# Designing an antibody Fv against ribosomal protein uL29

The target is large ribosomal subunit protein uL29 from Candidatus Aminicenantes bacterium: MKAKEIRAMPQSEIESKISEFQDKLFKQRIQKSLGQTENPYKIKQTKKDIARLLTILAEKRSENGESEPNTKNTPTGKEK

The starting Fv, with its heavy and light chains each numbered sequentially, is: VH: DVQLQESGPSLVKPSQTLSLTCSVTGDSISSDFWSWIRKFPGNRLEYMGYVHSDGSPYYNPSLKSRISITRDTSKNQYYLDLNSVTTEDTATYYCANTDFGYWGQGTLVTVSA VL: DIVLTQSPATLSVTPGNSVSLSCRASQSVSNFFHWYQQKSHESPRLLIKAASTLESGIPSRFSGSGSGTDFTLSINSVETEDFGMYFCQQLNSLPLTFGGGTKLEIK

Here is the predicted structure of the unmutated complex.
Amino acid sequence: MKAKEIRAMPQSEIESKISEFQDKLFKQRIQKSLGQTENPYKIKQTKKDIARLLTILAEKRSENGESEPNTKNTPTGKEK
Amino acid sequence: DVQLQESGPSLVKPSQTLSLTCSVTGDSISSDFWSWIRKFPGNRLEYMGYVHSDGSPYYNPSLKSRISITRDTSKNQYYLDLNSVTTEDTATYYCANTDFGYWGQGTLVTVSA
Amino acid sequence: DIVLTQSPATLSVTPGNSVSLSCRASQSVSNFFHWYQQKSHESPRLLIKAASTLESGIPSRFSGSGSGTDFTLSINSVETEDFGMYFCQQLNSLPLTFGGGTKLEIK
Repeated sequence: MKAKEIRAMPQSEIESKISEFQDKLFKQRIQKSLGQTENPYKIKQTKKDIARLLTILAEKRSENGESEPNTKNTPTGKEK
Repeated sequence: DVQLQESGPSLVKPSQTLSLTCSVTGDSISSDFWSWIRKFPGNRLEYMGYVHSDGSPYYNPSLKSRISITRDTSKNQYYLDLNSVTTEDTATYYCANTDFGYWGQGTLVTVSA
Repeated sequence: DIVLTQSPATLSVTPGNSVSLSCRASQSVSNFFHWYQQKSHESPRLLIKAASTLESGIPSRFSGSGSGTDFTLSINSVETEDFGMYFCQQLNSLPLTFGGGTKLEIK
């Protein structure tokens, strides 16, 4: 997903999308650990989308005076 | 041979932050998912969440406003922070790897005034 | 959240006899389902993964069956070391959830 598209979304929709992609990513990894083949590119793309969604959600929460517990210890976008 | 070990305080006062460390040996946390689970008195297990090796977390919605899970790949450690604890957070806390084949020993954390 | 209901809550058995433990999910979890043993003061020990696959190092007297919503852990010829708590877990949907446990105790 593009950052511009995500920024146009309501906060509640961003939260819903994060939950959806986290579920998808974890299922993909469980499938892999059970010997089921999963496309590594799909896993990487899902991770990238989650990171982008989390970053933009944090921006919107700062604008609204919200903050997640311990968000400084959640290193989004730390990919090399 | 993978080993996980929890460390941190055994006693925390209400309203404080509970902070735990999981130290991993025999494998690198630079890949996969790394989880926290807790077991309450009375044998109820609760999945708290994970951190992926890239730093992206998942948090159980029941804890979302209070929980943070982070990692430090250079130390091969990942962390649990649980804010604003109450006596209801008294539990044995476990760390575990992606497929739950390896668990730490568990650490009992008591929340008491 | 997917609710896992384990039955019975307590199962008394004489060593040498066989038993079956039940876990029922509130909605389908396909085969994304694990069984654990937990003895007093120990961490959970993975017994069965993917509903029916025996984890390495687990005695063959343990077996798992089922898919979807109904799952069974069977122990043929229970040994004294098998007494303790047994938990089921679904891995189909976040948050992951566990059953309430079955206590296996000596009769």

All structures and changes in binding here are predictions, not measurements.

## CDR-H1 and CDR-H2 at the target helix

Q: How does heavy Y50G change affinity for the target?

A: It is predicted to stay about the same, so the starting sequence remains the working design. Glycine gives up the CDR-H2 tyrosine's packing on target F26. The pose shifts, and heavy D32 and F33 lose their contacts with target R29. However, heavy H52 now packs on F26 and joins heavy S53 in hydrogen bonding to R29, which may compensate.

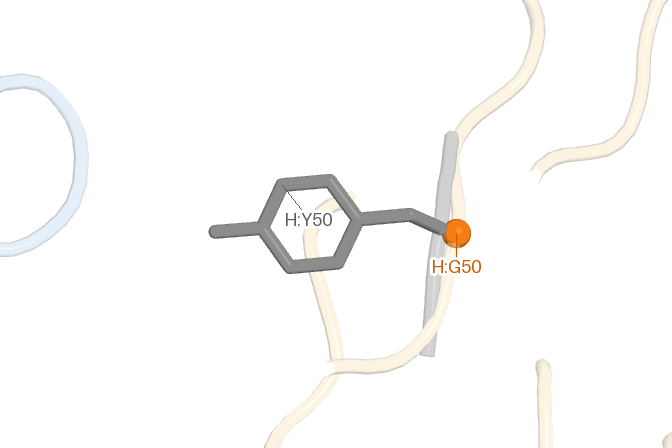
Heavy Y50G, with the old side chain gray and the new orange; target residues, blue in these close-ups, are too distant to be drawn. Here and below, any dashes link polar atoms that lie close in one sampled model; the text goes by what most predictions agree on, which may be fewer bonds.

Q: Is heavy F33Y + heavy F100R + light N92S favourable for binding?

A: No, it is predicted to be unfavourable and is dropped. Beforehand, heavy F33 lies against target L25, F26 and R29, heavy F100 has no stable contact, and light N92 grazes target K27. The variant cannot be placed with confidence, so contacts offer no explanation.

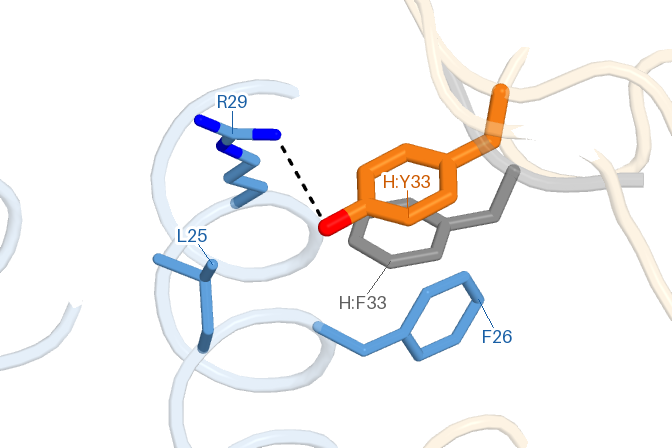
Heavy F33Y with target L25, F26 and R29.

Q: With heavy F33Y alone, does the binder hold on as well as before?

A: Yes, and better in the prediction, making this the working design. In a shifted pose, the CDR-H1 ring keeps target F26 and R29 but leaves L25. Tyrosine's hydroxyl may suit a partly polar site, though the contacts show no new bond to explain the gain.

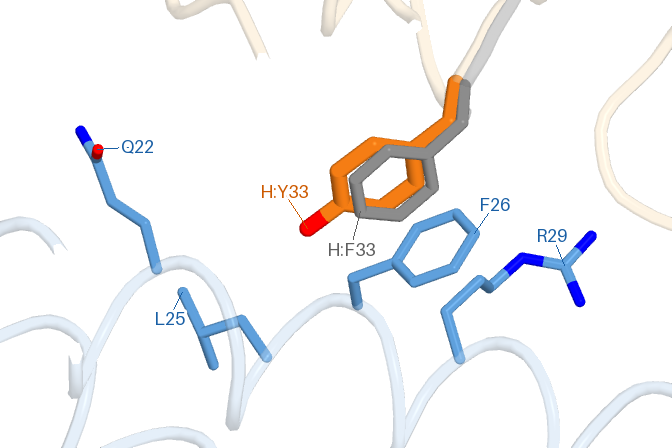
Heavy F33Y with target Q22, L25, F26 and R29.

## The light chain's CDR-L1

Q: What is the net effect of light F32L on binding?

A: A predicted gain, and the change is carried forward. Phenylalanine packs on target Q31 and L34, whereas leucine packs on K27 and Q31. The pose adjusts and light H34 picks up L34. The smaller, branched side chain may fit better along the carbon portions of the target's lysine and glutamine.

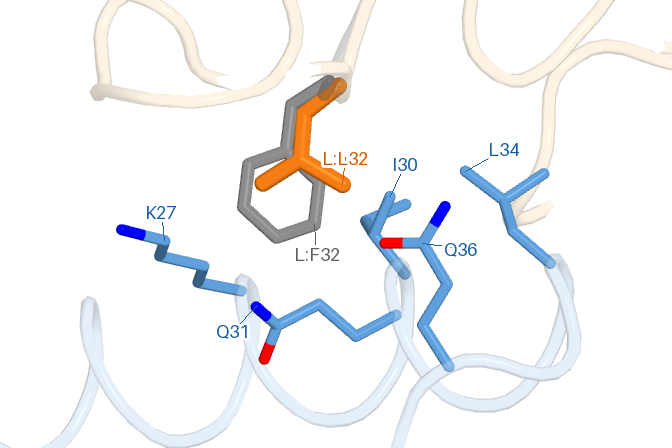
Light F32L with target K27, I30, Q31, L34 and Q36.

## The heavy chain facing target R29

Q: Does heavy Y33F reduce the binder's hold?

A: Yes, the modelled hold is reduced, so tyrosine stays. Both rings pack on target F26 and R29, but the pose moves, separating heavy T98 from R29 and heavy D99 from target S33. The hydroxyl may influence how the neighbouring CDR-H3 sits.

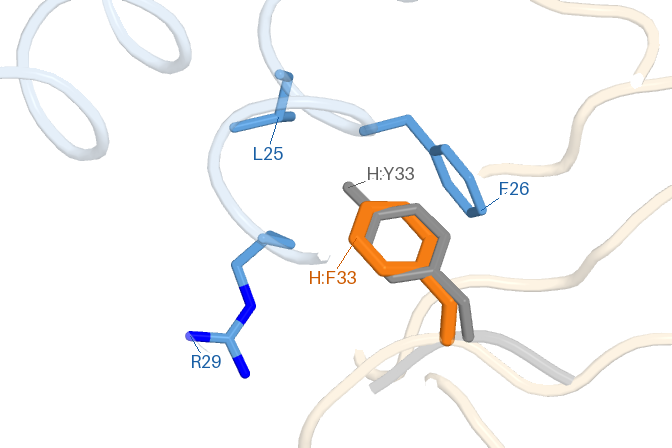
Heavy Y33F with target L25, F26 and R29.

Q: How does heavy Y33P change affinity?

A: It is predicted to lower it greatly and is discarded. Proline still touches target R29 but loses F26. In the shifted pose, heavy D32 and T98 stop packing on R29, although heavy H52 gains a hydrogen bond to it. Proline lacks the aromatic face and may also constrain the loop.

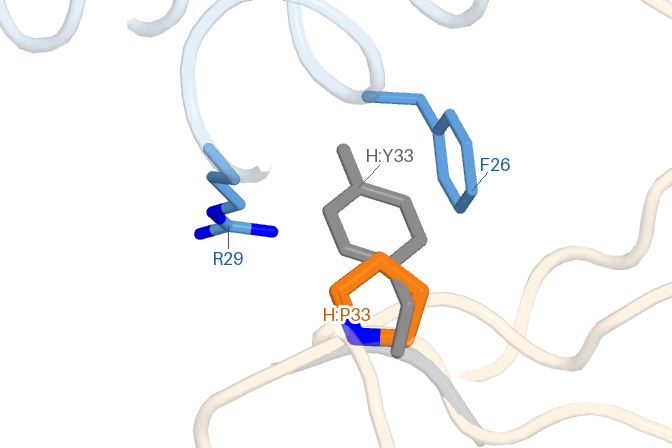
Heavy Y33P with target F26 and R29.

Q: Does heavy D32G + P57T + Y59T favour binding?

A: Yes, it is predicted to, and this becomes the working design. Glycine surrenders the packing and salt bridge with target R29. Heavy 57, previously out of contact, makes a backbone hydrogen bond to target Q22, while heavy 59 remains unengaged.

As the pose shifts, heavy Y33 and H52 hydrogen bond to R29, and heavy Y50 to Q22. These bonds may outweigh the losses, which include heavy T98 on R29, heavy D99 on target S33 and light H34 on target L34. No single change can be credited.

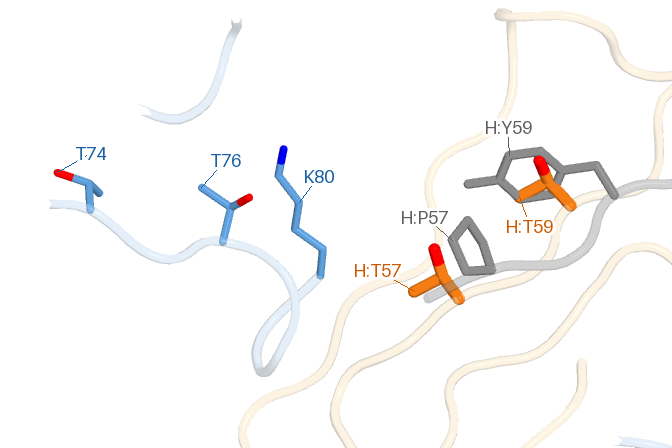
Heavy P57T + Y59T with target T74, T76 and K80.

Q: Does the heavy Y33N variant hold on as well as the working design?

A: No, it is expected to hold less well and is not kept. Asparagine only brushes target F26 and R29 and loses the hydrogen bond, suggesting that polarity cannot replace the ring's reach. Heavy Y50, T57 and Y58 all release target Q22. New salt bridges, from heavy D54 to target K47 and heavy R71 to target E79, apparently do not compensate.

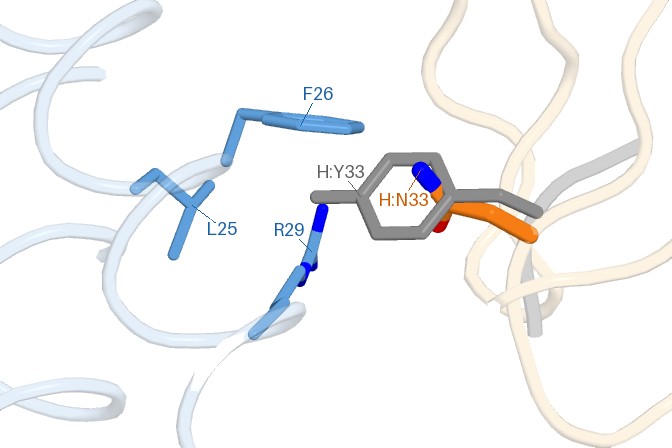
Heavy Y33N with target L25, F26 and R29.

## The heavy loops and CDR-L3

Q: What is the net effect of heavy T57Y + light L91M + light N92W?

A: A predicted loss in binding, so none is adopted. Heavy 57 keeps its backbone bond to target Q22, and light 91 still packs on target I30. Tryptophan replaces light N92's hydrogen bond to target K27 with packing, while light L32 loses K27. That exchange is a plausible cost, but it is not tested alone.

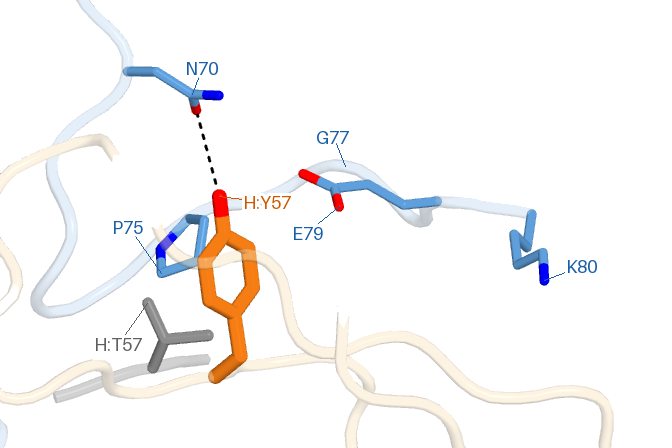
Heavy T57Y with target N70, P75, G77, E79 and K80.

Q: Does heavy Y33F + heavy H52D + light N92R weaken the hold?

A: Yes, severely in the prediction, and the set is dropped. Heavy 33 loses its hydrogen bond to target R29. Aspartate trades histidine's packing and hydrogen bond on R29 for salt bridges to R29 and target K47, while heavy D54 switches from R29 to K47. Light R92 puts a positive charge beside target K27, where asparagine makes a hydrogen bond. Both hydrogen bonds to target Q22 also disappear, leaving several possible causes.

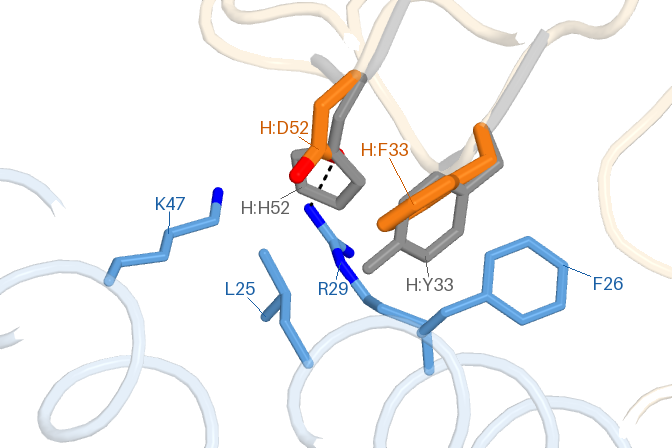
Heavy Y33F + H52D with target L25, F26, R29 and K47.

Q: How does heavy Y33F alone change the current working design's affinity?

A: It lowers the predicted affinity, so tyrosine remains. Phenylalanine packs on target F26, R29 and now I30, but cannot hydrogen bond to R29. The pose shifts and heavy Y50, T57 and Y58 leave target Q22. Tyrosine also wins before that R29 bond appears, so its advantage probably includes positioning the binder.

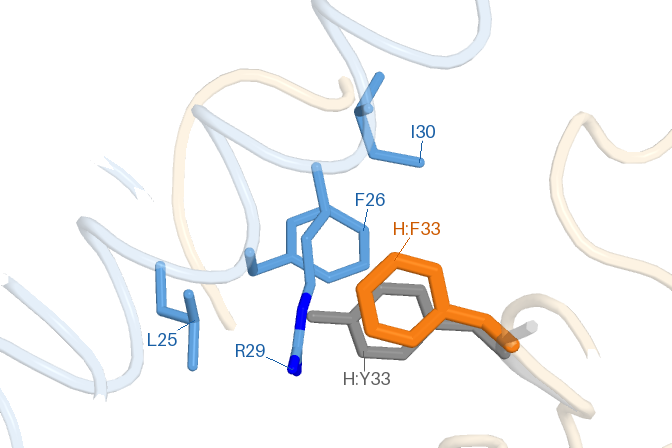
Heavy Y33F with target L25, F26, R29 and I30.

Q: Is heavy Y33F + heavy T57S + light S93D a favourable combination?

A: No, it is predicted to be strongly unfavourable and is set aside. Heavy 33 again loses its bond to target R29, and heavy 57, Y50 and Y58 lose target Q22. Light S93 only skims target D23, but aspartate brings like charges together there. Repulsion could explain why this fares worse than heavy Y33F alone, though heavy T57S may contribute.

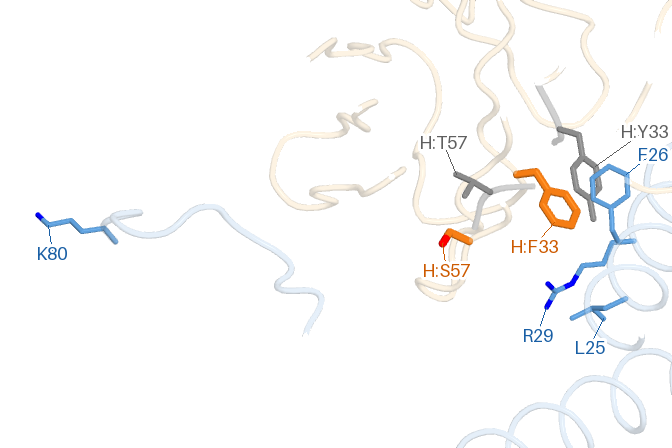
Heavy T57S + Y33F with target L25, F26, R29 and K80.

Q: Does the heavy Y33K variant hold onto the target equally well?

A: No, its computed hold is far weaker, and it is discarded. Lysine packs on target F26 but loses both packing and hydrogen bonding with R29, and the CDR-H2 contacts with target Q22 vanish. A flexible, positive side chain is probably a poor partner for the target's arginine.

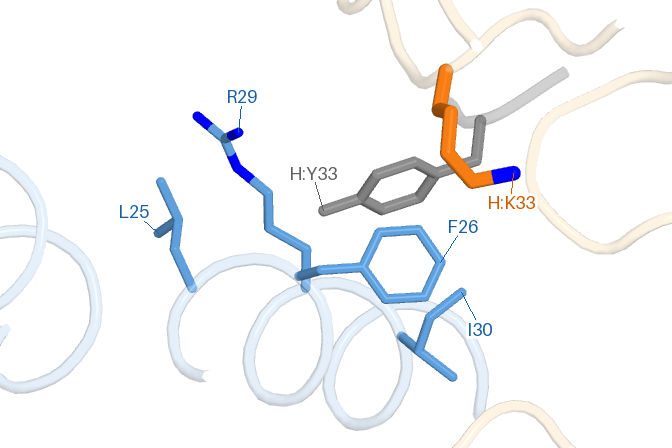
Heavy Y33K with target L25, F26, R29 and I30.

Q: What net effect does heavy Y33F + light S52T + light L96A have?

A: Binding is predicted to fall, and the working design stands. Light 52 has no lasting contact either way, and light 96 still touches target F26 as alanine. Heavy F33 adds target I30, but the bond to R29 and the Q22 contacts are lost. This resembles heavy Y33F alone, so it says little about the light changes.

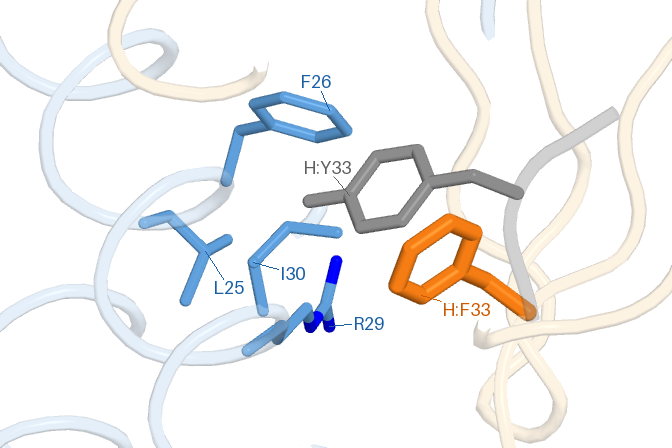
Heavy Y33F with target L25, F26, R29 and I30.

## CDR-H2 and the light loops

Q: Does heavy Y50T loosen the binder's hold?

A: Yes, the predicted hold is greatly reduced, so heavy Y50 stays. Threonine still packs on target F26 but loses the hydrogen bond to Q22. The pose shifts, heavy T57 and Y58 leave Q22, and heavy Y33 loses its bond to target R29. Glycine is tolerated here in the starting design, which lacks these hydrogen bonds, so tyrosine's value seems to depend on the surrounding network.

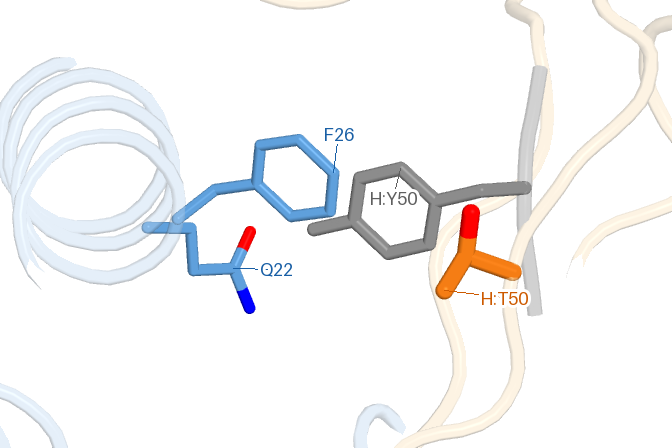
Heavy Y50T with target Q22 and F26.

Q: How does heavy S56Q + light H34M + light L94R change affinity?

A: It is expected to lower it and is not carried forward. Heavy Q56 newly grazes the target's tail, and light 34 goes from brushing target L34 to packing on it. Light R94 keeps target D23 and F26, adds Q22, and trades a backbone hydrogen bond to D23 for a salt bridge. Those gains may not cover the lost hydrogen bonds from heavy Y33 to target R29 and from heavy Y50 and T57 to Q22.

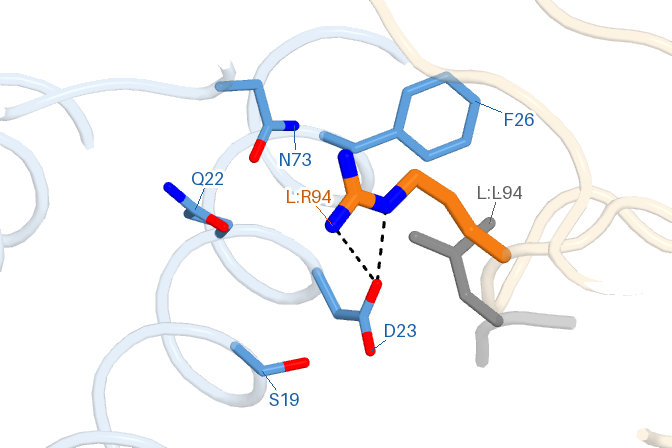
Light L94R with target S19, Q22, D23, F26 and N73.

Q: Does heavy S56R + light N31G + light L96P help binding?

A: No, it is predicted to hurt badly and is dropped. Heavy 56 gains packing on target I50, while light 31 loses a faint contact with target Q36. Light 96 stays on target F26, joined by light L91 as the pose moves. The contacts do not explain so large a loss, although proline could strain CDR-L3.

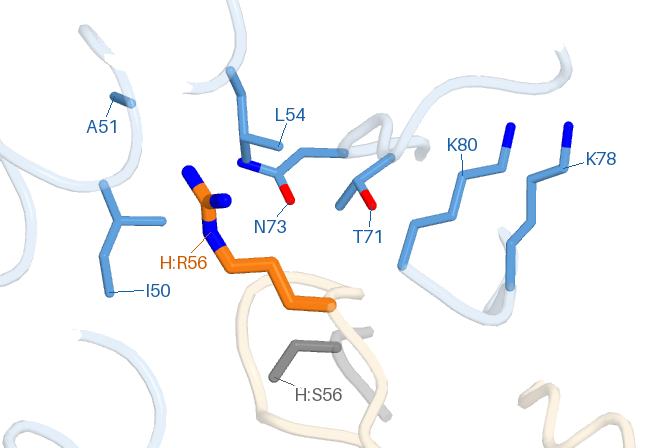
Heavy S56R with target I50, A51, L54, K78 and K80.

Q: Does the heavy H52E variant hold on as well as before?

A: No, it is predicted to hold far less well, so histidine stays. Glutamate replaces packing and a hydrogen bond on target R29 with a salt bridge. Heavy D54 loses its own bridge to R29, and heavy Y50 and T57 lose their bonds to target Q22. The design containing heavy H52D shows the same losses, suggesting that a second acid competes with heavy D54.

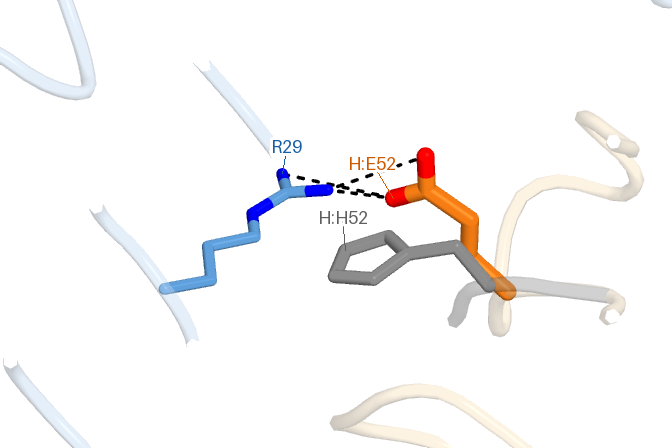
Heavy H52E with target R29.

## What the target wants from a binder

The best design carries heavy D32G + F33Y + P57T + Y59T and light F32L. Its predicted binding is far better than the start's, with moderate confidence in the interface.

Its sequence is: VH: DVQLQESGPSLVKPSQTLSLTCSVTGDSISSGYWSWIRKFPGNRLEYMGYVHSDGSTYTNPSLKSRISITRDTSKNQYYLDLNSVTTEDTATYYCANTDFGYWGQGTLVTVSA VL: DIVLTQSPATLSVTPGNSVSLSCRASQSVSNLFHWYQQKSHESPRLLIKAASTLESGIPSRFSGSGSGTDFTLSINSVETEDFGMYFCQQLNSLPLTFGGGTKLEIK

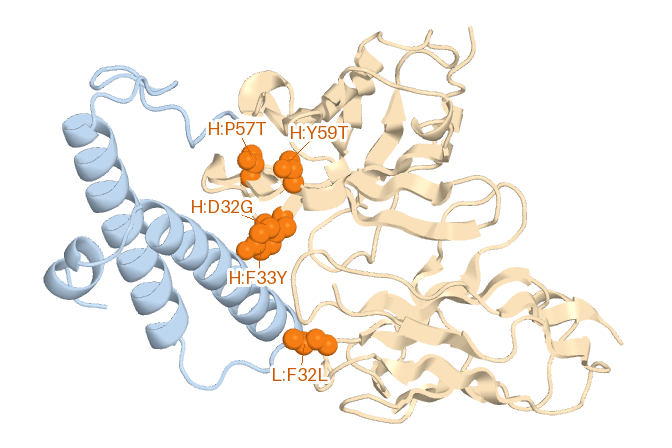
The final complex, with the target pale blue, the binder pale orange and side chains that differ from the start as orange spheres.

The predictions favour tyrosine at heavy 33, whose ring covers target F26 and R29 while it hydrogen bonds to R29. They favour histidine at heavy 52, beside the salt bridge from heavy D54 to that arginine. At target Q22, they favour hydrogen bonds from heavy Y50 and the heavy 57 backbone, with heavy Y58 packing alongside.

On the light chain, leucine is preferred to phenylalanine at 32, against target K27 and Q31. Light L91 covers target I30, light L94 and L96 cover F26, light K49 packs on L34, and light N92 hydrogen bonds to K27. These residues are never changed singly, so their requirements are less certain.

The predictions argue against replacing heavy Y33, shortening heavy Y50 once it bonds to Q22, or placing an acid at heavy 52. More tentatively, they disfavour like charges beside target K27 and D23. They favour keeping the Q22 and R29 network intact over trading it for extra salt bridges.